# A Nanobody Against the Helix and Strand of an ASCH Domain Protein

An isoleucine projects from a helix of the target, an ASCH domain-containing protein from Chloroflexota. Around it lie a leucine, an alanine, charged side chains and a nearby strand, which together form the site for a nanobody. All structures here are models, and every binding outcome is a prediction drawn from them.

Target sequence: MNDPVAYLDAIKLRLIASPIIAEYRIVKERATRTDGYLRVRATLVNGDSLELVEAFERGRSEIVVLDYRHQWMDAVQSRLRRRWDGAPHHPELSGFPHHVHAENEEHVIAGHPMSILAILDELERLT

Starting nanobody: DVQLVESGGGLVQPGGSLRLSCAASESIFKGNTMAWYRQGPGEQRELVAVINVYGNTFYADSVKGRFTISRDNAKNMVYLLMSNLRPEDTAVYYCNRYNSTPWGQGTQVTVSS

In silico complex, binder last:
């Protein structure tokens, strides 16, 4: 599948079907025949907060993730549990520019490109 | 036995409204994301609307703004309020757990002048 409109729908359906998402709000969405963007704020069933941001485009046979920033905070939004992004802040890490911030904003580990779909799969394993 | 019972279909004029109901067994309904699907003549079954246990909803583009899915968790019921109906909405409508089998008998909706 490489249709940005269908991909955006697939993300929304994944959010609704997820056993760990209590509720979510779409902050911004856009999809054309060539590209798309989604920003979502969610409350997890354990009370934690999750913000998901992905920009994507039509590839030859699949969707290509252009950029992302996903952030998982505790229930009162004072402590970072994880952040995944492709920002060029840590060129020394394996997998630059992709990286994961763990526990607090000062802990950074090497990451991999992460779609919203992949984040939801990962969080369902961790929680 | 009967685990999914769709009802409320019928013949209606374009622009009209219908309210579909789905009675589901507790095993199908409780704790599960529920959906309405439809299948028109010679067409594949397609997703119409989805609702999870928390009330979050999704709608196919073809029905957004015209259809409303809802659920009554105490009665194990799912509903589809259809407004401003069009001939293209003519189909057999099915209720089920999202992405699950088997199917009920469905309820026929026919929109014609």
């Amino acid at each position: 599948m490489n249709d940005p409109v269908a991909y955006l729908d697939a993300i929304k359906l994944r959010l609704i079907a997820s056993p760990i998402i209590a509720e979510y709000r779409i902050v911004k969405e856009r999809a054309t025949r060539t590209d798309g963007y989604l920003r979502v704020r969610a409350t997890l069933v354990n009370g934690d907060s999750l913000e998901l941001v992905e920009a994507f485009e039509r590839g030859r046979s699949e969707i290509v993730v252009l950029d992302y920033r996903h952030q998982w905070m505790d229930a009162v939004q004072s402590r970072l549990r994880r952040r995944w992004d492709g920002a060029p802040h840590h060129p020394e890490l394996s997998g630059f520019p992709h990286h994961v911030h763990a526990e607090n904003e000062e802990h950074v580990i090497a990451g991999h490109p992460m779609s919203i779909l992949a984040i939801l799969d990962e969080l369902e394993r961790l929680t | 036995d009967v685990q999914l019972v769709e009802s409320g279909g019928g013949l209606v004029q374009p622009g009209g409204s219908l309210r579909l109901s789905c009675a589901a067994s507790e095993s199908i309904f409780k704790g599960n994301t529920m959906a309405w699907y439809r299948q028109g003549p010679g067409e594949q079954r397609e997703l119409v609307a989805v609702i999870n246990v928390y009330g979050n909803t999704f709608y196919a583009d073809s029905v957004k703004g015209r259809f409303t899915i809802s659920r009554d968790n105490a009665k194990n019921m799912v509903y589809l309020l259809m407004s401003n109906l069009r001939p293209e909405d003519t189909a057999v409508y099915y209720c089920n757990r999202y992405n699950s089998t088997p199917w009920g008998q469905g309820t026929q909706v026919t929109v014609s002048s």

Numbering is sequential along each chain, not by an antibody scheme. The nanobody's second binding loop, CDR2, supplies Val50, Asn52, Tyr54, Asn56 and Phe58 to the interface. Framework Leu47 and CDR3 Tyr98 both meet target Leu13. All mutations are in the nanobody, and each variant is compared with its parent, the best design so far.

## Asp52, Arg54 and Phe98

Mutating asparagine 52 to aspartate, tyrosine 54 to arginine and tyrosine 98 to phenylalanine severely compromises predicted affinity. No reliable pose emerges. In the parent, Asn52 hydrogen-bonds to the target's Ile16 backbone and Tyr54 rests on its Ile21, Ala22 and Val45. Charges may suit this nonpolar surface poorly, though no mutation is tested separately.

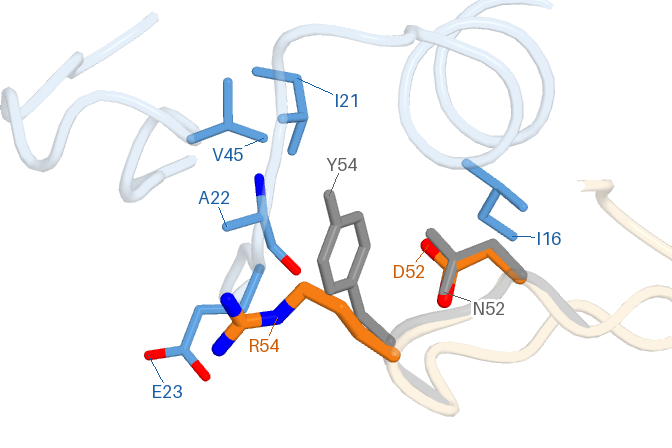
Asp52 and Arg54 laid onto the parent's pose near target Ile16, Ile21 and Val45, with old side chains gray, new ones orange and target residues blue. The close-ups each come from a single predicted structure, whose polar contacts are dashed; the description keeps to bonds found in a majority of the models.

## Ile58 and Arg98

The variant with phenylalanine 58 to isoleucine and tyrosine 98 to arginine is predicted to bind far less favorably than the parent. Its placement is uncertain. Both original rings lie against the target helix, Phe58 on Asp9, Lys12 and Leu13, and Tyr98 on Leu13 and Ala17, a patch probably inhospitable to arginine.

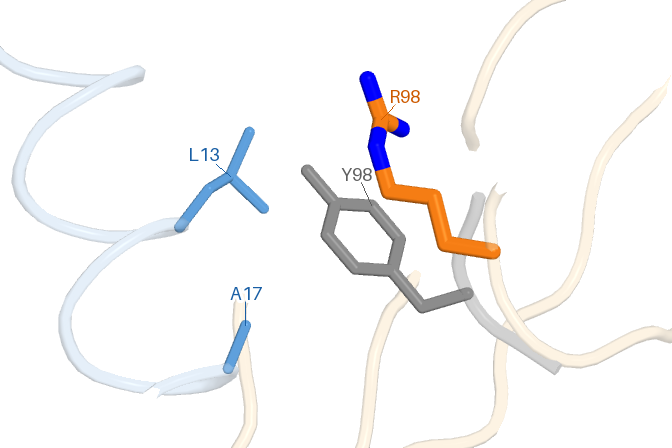
Arg98, laid onto the parent's pose, near target Leu13 and Ala17.

## Gln56 and Ile58

With asparagine 56 to glutamine and phenylalanine 58 to isoleucine, predicted binding is diminished. The longer amide hydrogen-bonds to the backbone of target Tyr24 instead of Ala22, while Ile58 trades target Asp9 for Ile16. Nanobody Thr33 gains a hydrogen bond to the Ile16 backbone, but the rearrangement evidently falls short.

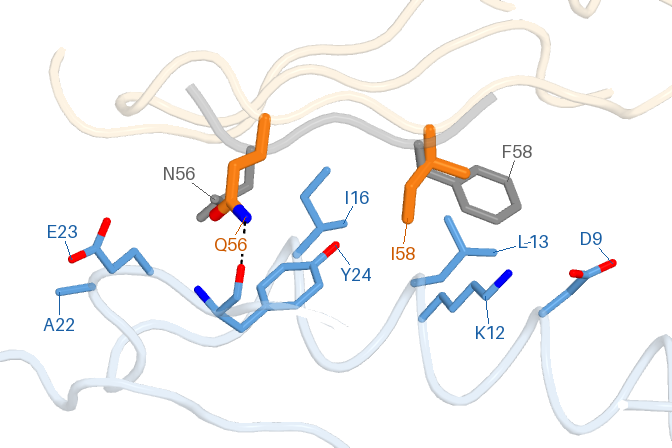
Gln56 and Ile58 beside target Asp9, Ile16, Ala22 and Tyr24.

## Phe56

Incorporating asparagine 56 to phenylalanine is expected to reduce affinity. The ring lies against target Glu23, giving up the hydrogen bond to Ala22 and the packing on Tyr24. Exposed strand backbone offers polar partners that a phenyl group cannot satisfy, which likely explains the loss.

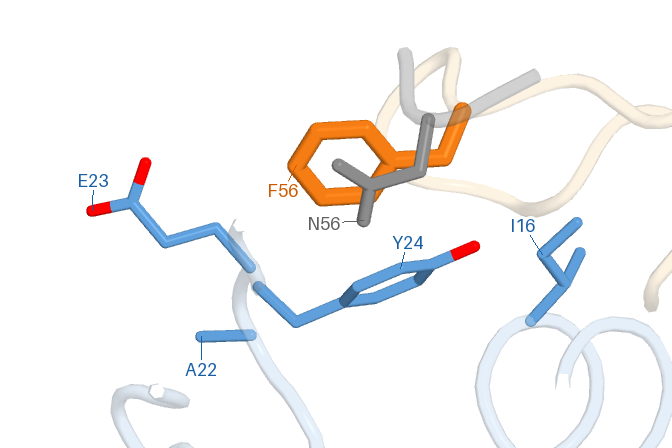
Phe56 beside target Ala22, Glu23 and Tyr24.

## Ile54

The tyrosine 54 to isoleucine mutation sharply compromises predicted affinity. The model no longer settles on a dependable pose. Hydrophobicity alone seems insufficient: a short, branched side chain probably cannot span target Ile21, Ala22 and Val45 as the tyrosine ring does.

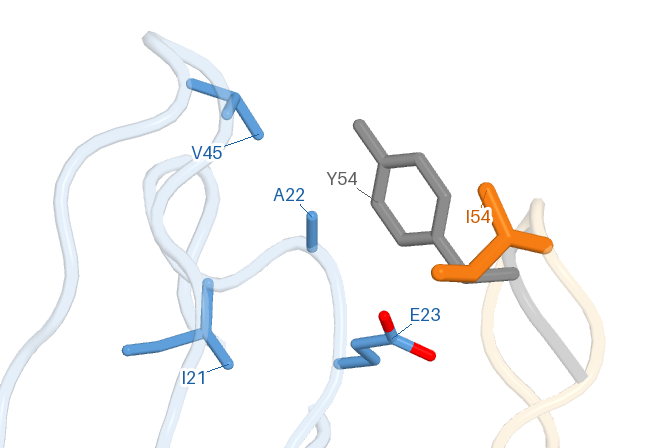
Ile54 with target Ile21, Ala22 and Val45.

## Gly54 and Leu98

The variant with tyrosine 54 to glycine and tyrosine 98 to leucine is computed to bind far less favorably than the parent. No convincing complex forms. Glycine leaves no side chain to cover target Val45, which may be damaging enough, so the effect of leucine near target Leu13 remains unknown.

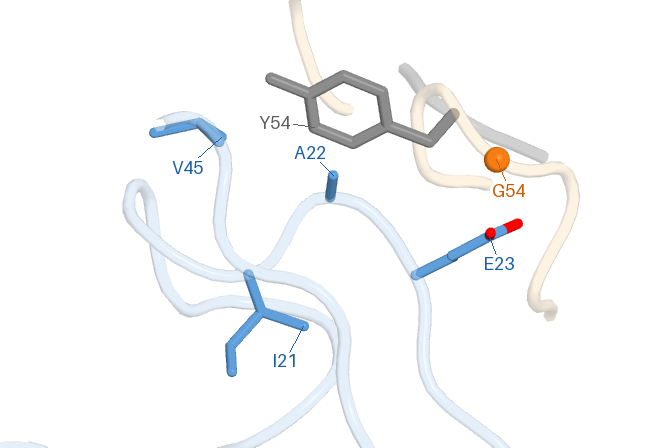
Gly54 with target Ile21, Ala22 and Val45.

## Tyr58

With phenylalanine 58 to tyrosine, modeled binding is diminished. The ring keeps target Asp9 and Leu13 but loses Lys12. Accommodating the added hydroxyl may shift it away from the hydrocarbon stem of that lysine.

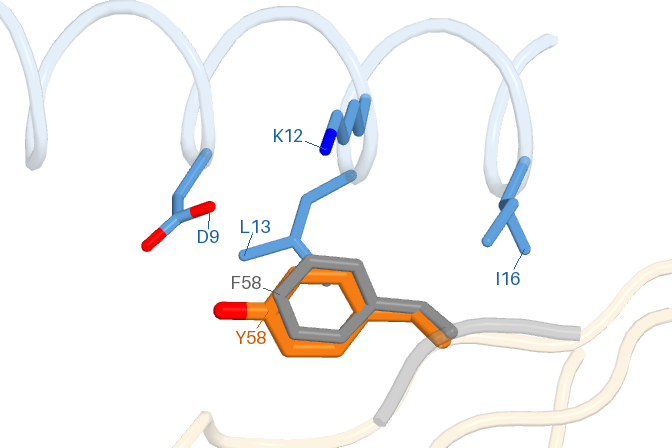
Tyr58 beside target Asp9, Lys12 and Leu13.

## Tyr58 and Asp98

Incorporating phenylalanine 58 to tyrosine with tyrosine 98 to aspartate is expected to reduce affinity greatly. The pose becomes unreliable. Since Tyr58 alone costs less, the further damage points to position 98, where a small carboxylate replaces a ring covering target Leu13 and Ala17.

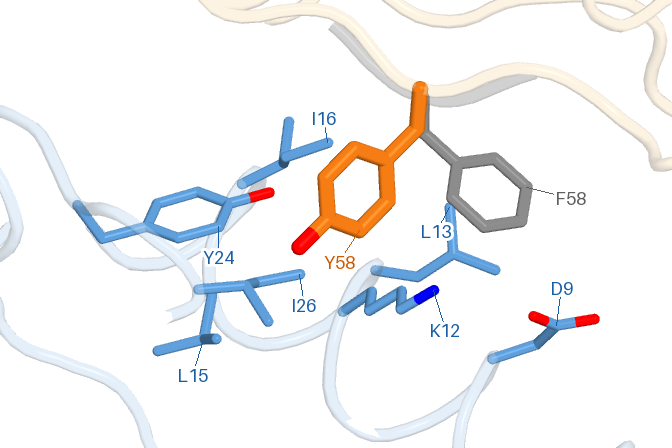
Tyr58, laid onto the parent's pose, near target Asp9, Lys12, Leu13 and Ile16.

## Ser52, Pro53 and Glu99

Mutating asparagine 52 to serine, valine 53 to proline and asparagine 99 to glutamate boosts predicted affinity. Ser52 only grazes target Ile16, and nanobody Thr33 takes over the hydrogen bond to its backbone. Positions 53 and 99 make no lasting target contact before or after. Serine may relieve crowding and proline may stiffen CDR2, but their shares cannot be separated. This variant becomes the parent.

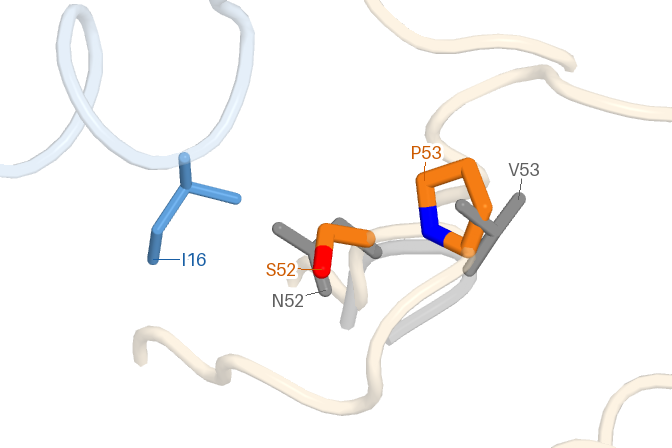
Ser52 and Pro53 with target Ile16.

## Leu58

The phenylalanine 58 to leucine variant is predicted to bind less favorably than its parent. In that parent, Phe58 reaches target Asp9, Lys12, Leu13 and Ile16, whereas leucine retains only Lys12 and Leu13. Nanobody Thr33 and Asn56 gain some packing, apparently too little to replace a broad, flat ring.

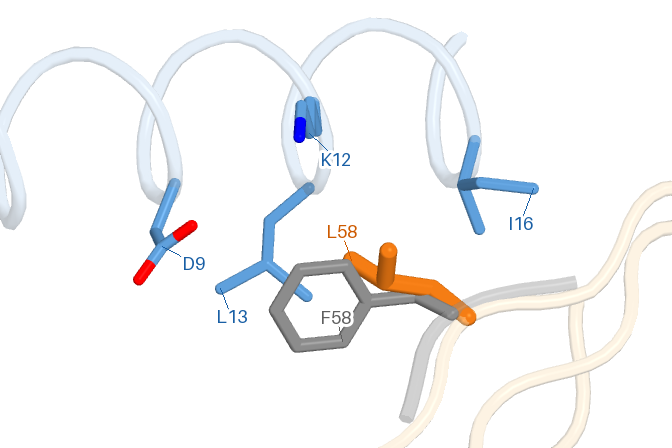
Leu58 beside target Asp9, Lys12, Leu13 and Ile16.

## Ser30

With lysine 30 to serine, predicted binding is enhanced. Neither residue at this CDR1 position touches the target consistently, so the contacts do not explain the gain. Ser30 is carried forward.

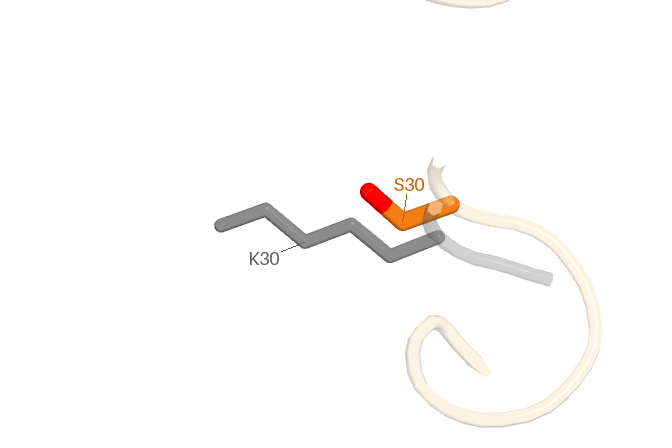
Ser30, with no target residue close enough to draw.

## Val33 and Val57

Incorporating threonine 33 to valine and threonine 57 to valine is expected to boost affinity. Each swaps a hydroxyl for a methyl group. Val33 packs against target Ile16 instead of hydrogen-bonding to it, while position 57 still only brushes Ile16 and Tyr24. Nanobody Phe58 loses touch with Ile16, but Asn56 adds a hydrogen bond to the target's Tyr24 backbone. Nonpolar cover and a better-anchored strand plausibly both help, and the pair joins the parent.

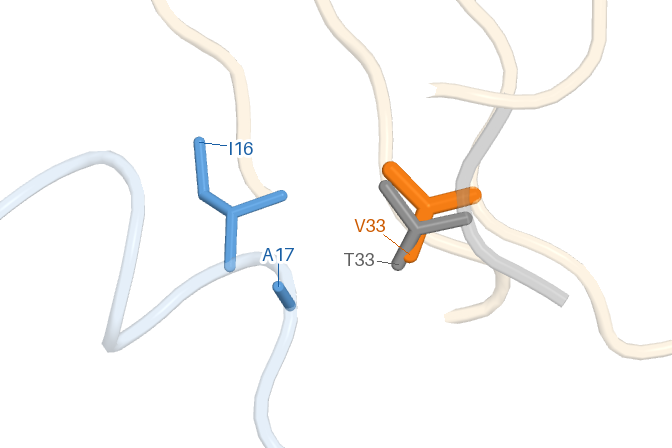
Val33 beside target Ile16 and Ala17.

## Arg56 and Gln58

Mutating asparagine 56 to arginine and phenylalanine 58 to glutamine severely compromises predicted affinity. The variant finds no trustworthy pose. It removes both the short amide bonded to target Ala22 and Tyr24 and the ring on the helix, and long, flexible polar chains probably reproduce neither fit.

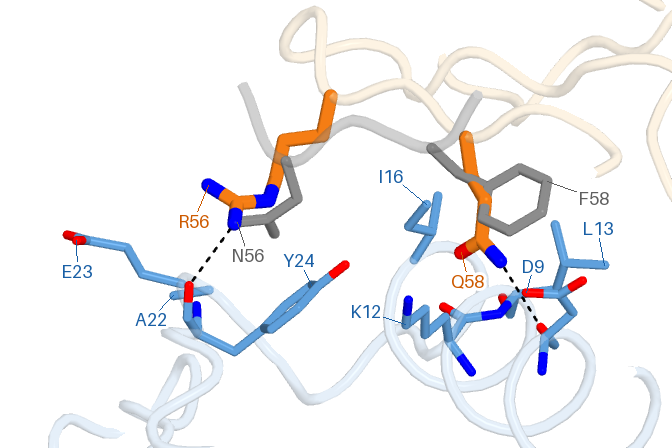
Arg56 and Gln58 with target Lys12, Leu13, Ala22 and Tyr24.

## Gly54, Tyr58 and Trp98

The variant with tyrosine 54 to glycine, phenylalanine 58 to tyrosine and tyrosine 98 to tryptophan is computed to bind far less favorably than the parent. Contacts thin throughout: Gly54 loses target Val45 and scarcely meets Ala22, Tyr58 again loses Lys12, and Trp98 keeps Leu13 but not Ala17. Nanobody Asn56 also forfeits its hydrogen bond to Ala22.

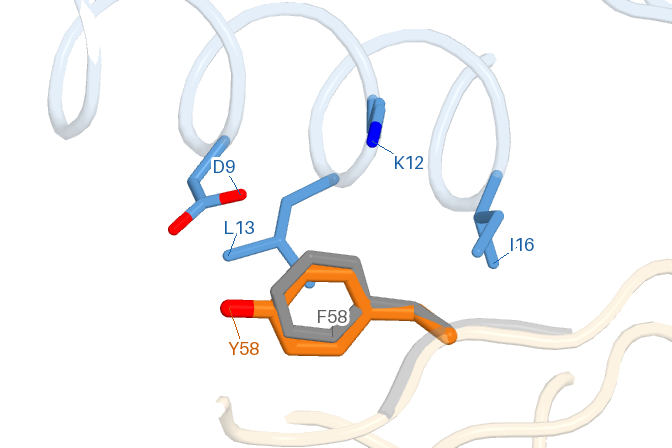
Tyr58 beside target Asp9, Lys12, Leu13 and Ile16.

## Asn52

With serine 52 to asparagine, predicted binding is greatly diminished. The restored asparagine packs on target Ile16 and hydrogen-bonds to its backbone, and nanobody Phe58 regains Ile16 too. Yet Asn56 loses its bond to target Tyr24. In this parent, which carries Val33 and Pro53, the larger residue may push CDR2 out of its best alignment with the strand. Added contacts need not mean a better fit.

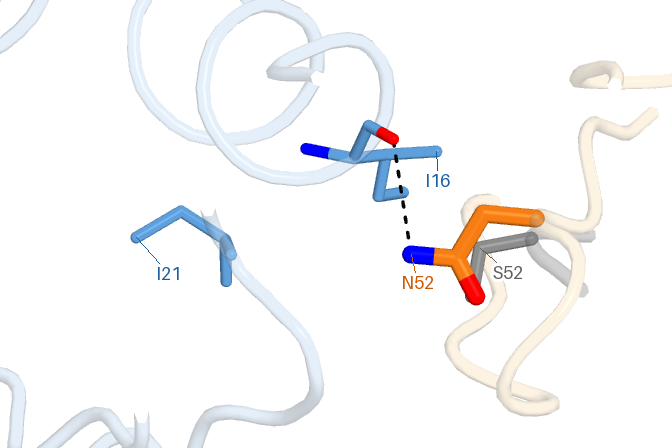
Asn52 with target Ile16 and Ile21.

## Asn52, Gly58 and Trp98

Incorporating serine 52 to asparagine, phenylalanine 58 to glycine and tyrosine 98 to tryptophan is expected to reduce affinity greatly. No pose can be assigned with confidence. Asn52 is already costly alone, and removing the ring from target Lys12 and Leu13 likely compounds the problem.

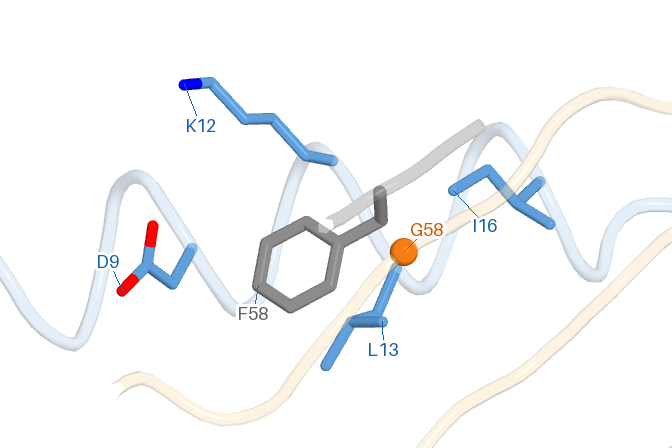
Gly58 with target Asp9, Lys12, Leu13 and Ile16.

## Thr52 and Leu54

Mutating serine 52 to threonine and tyrosine 54 to leucine sharply compromises predicted affinity. The complex is again poorly defined. Threonine adds bulk near target Ile16, and leucine, like isoleucine earlier, may be unable to replace the ring on Ala22 and Val45. Either could be responsible.

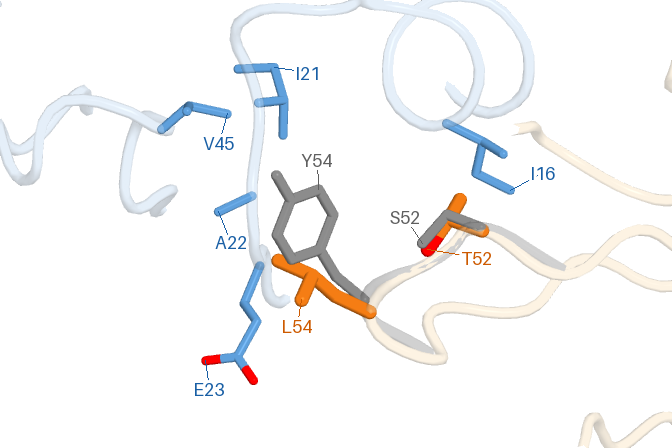
Thr52 and Leu54, laid onto the parent's pose, near target Ile16, Ala22 and Val45.

## The resulting design

The best design carries Ser30, Val33, Ser52, Pro53, Val57 and Glu99. It is predicted to bind far more favorably than the starting nanobody, through a confidently modeled interface.

Final nanobody: DVQLVESGGGLVQPGGSLRLSCAASESIFSGNVMAWYRQGPGEQRELVAVISPYGNVFYADSVKGRFTISRDNAKNMVYLLMSNLRPEDTAVYYCNRYESTPWGQGTQVTVSS

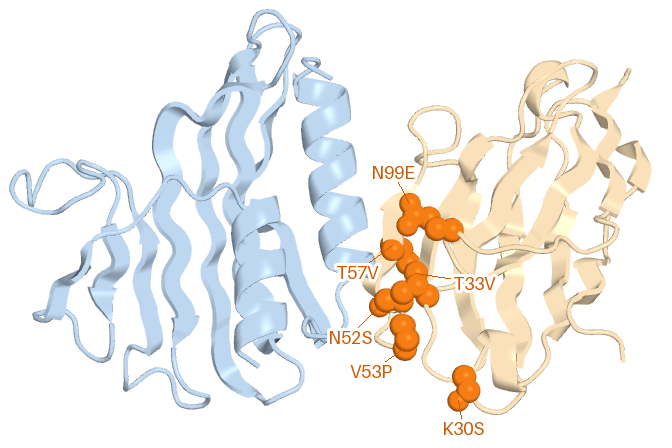
The final complex, with the target pale blue, the nanobody pale orange and the side chains that differ from the start as orange spheres.

## What the target asks of a binder

The predictions favor nonpolar cover for the target helix: nanobody Val33 on Ile16, Leu47 and Tyr98 on Leu13, and Phe58 across Asp9, Lys12 and Leu13. At position 58, phenylalanine outperforms both leucine and tyrosine. Every variant replacing Tyr98 fares poorly, although it is never changed alone.

Along the target strand, they favor the short amide of Asn56, hydrogen-bonded to the backbone of Ala22 and Tyr24, and the ring of Tyr54 on Ala22 and Val45. Position 52 is best kept small, as serine, in the final setting. Framework Asp61 and Lys64 remain near like charges, target Asp9 and Lys12 respectively, and are untested.

The changes to avoid, by these models, are shrinking the interface rings, putting charge against the nonpolar patches, enlarging residue 56, and gaining a contact at target Ile16 at the expense of a hydrogen bond to the strand.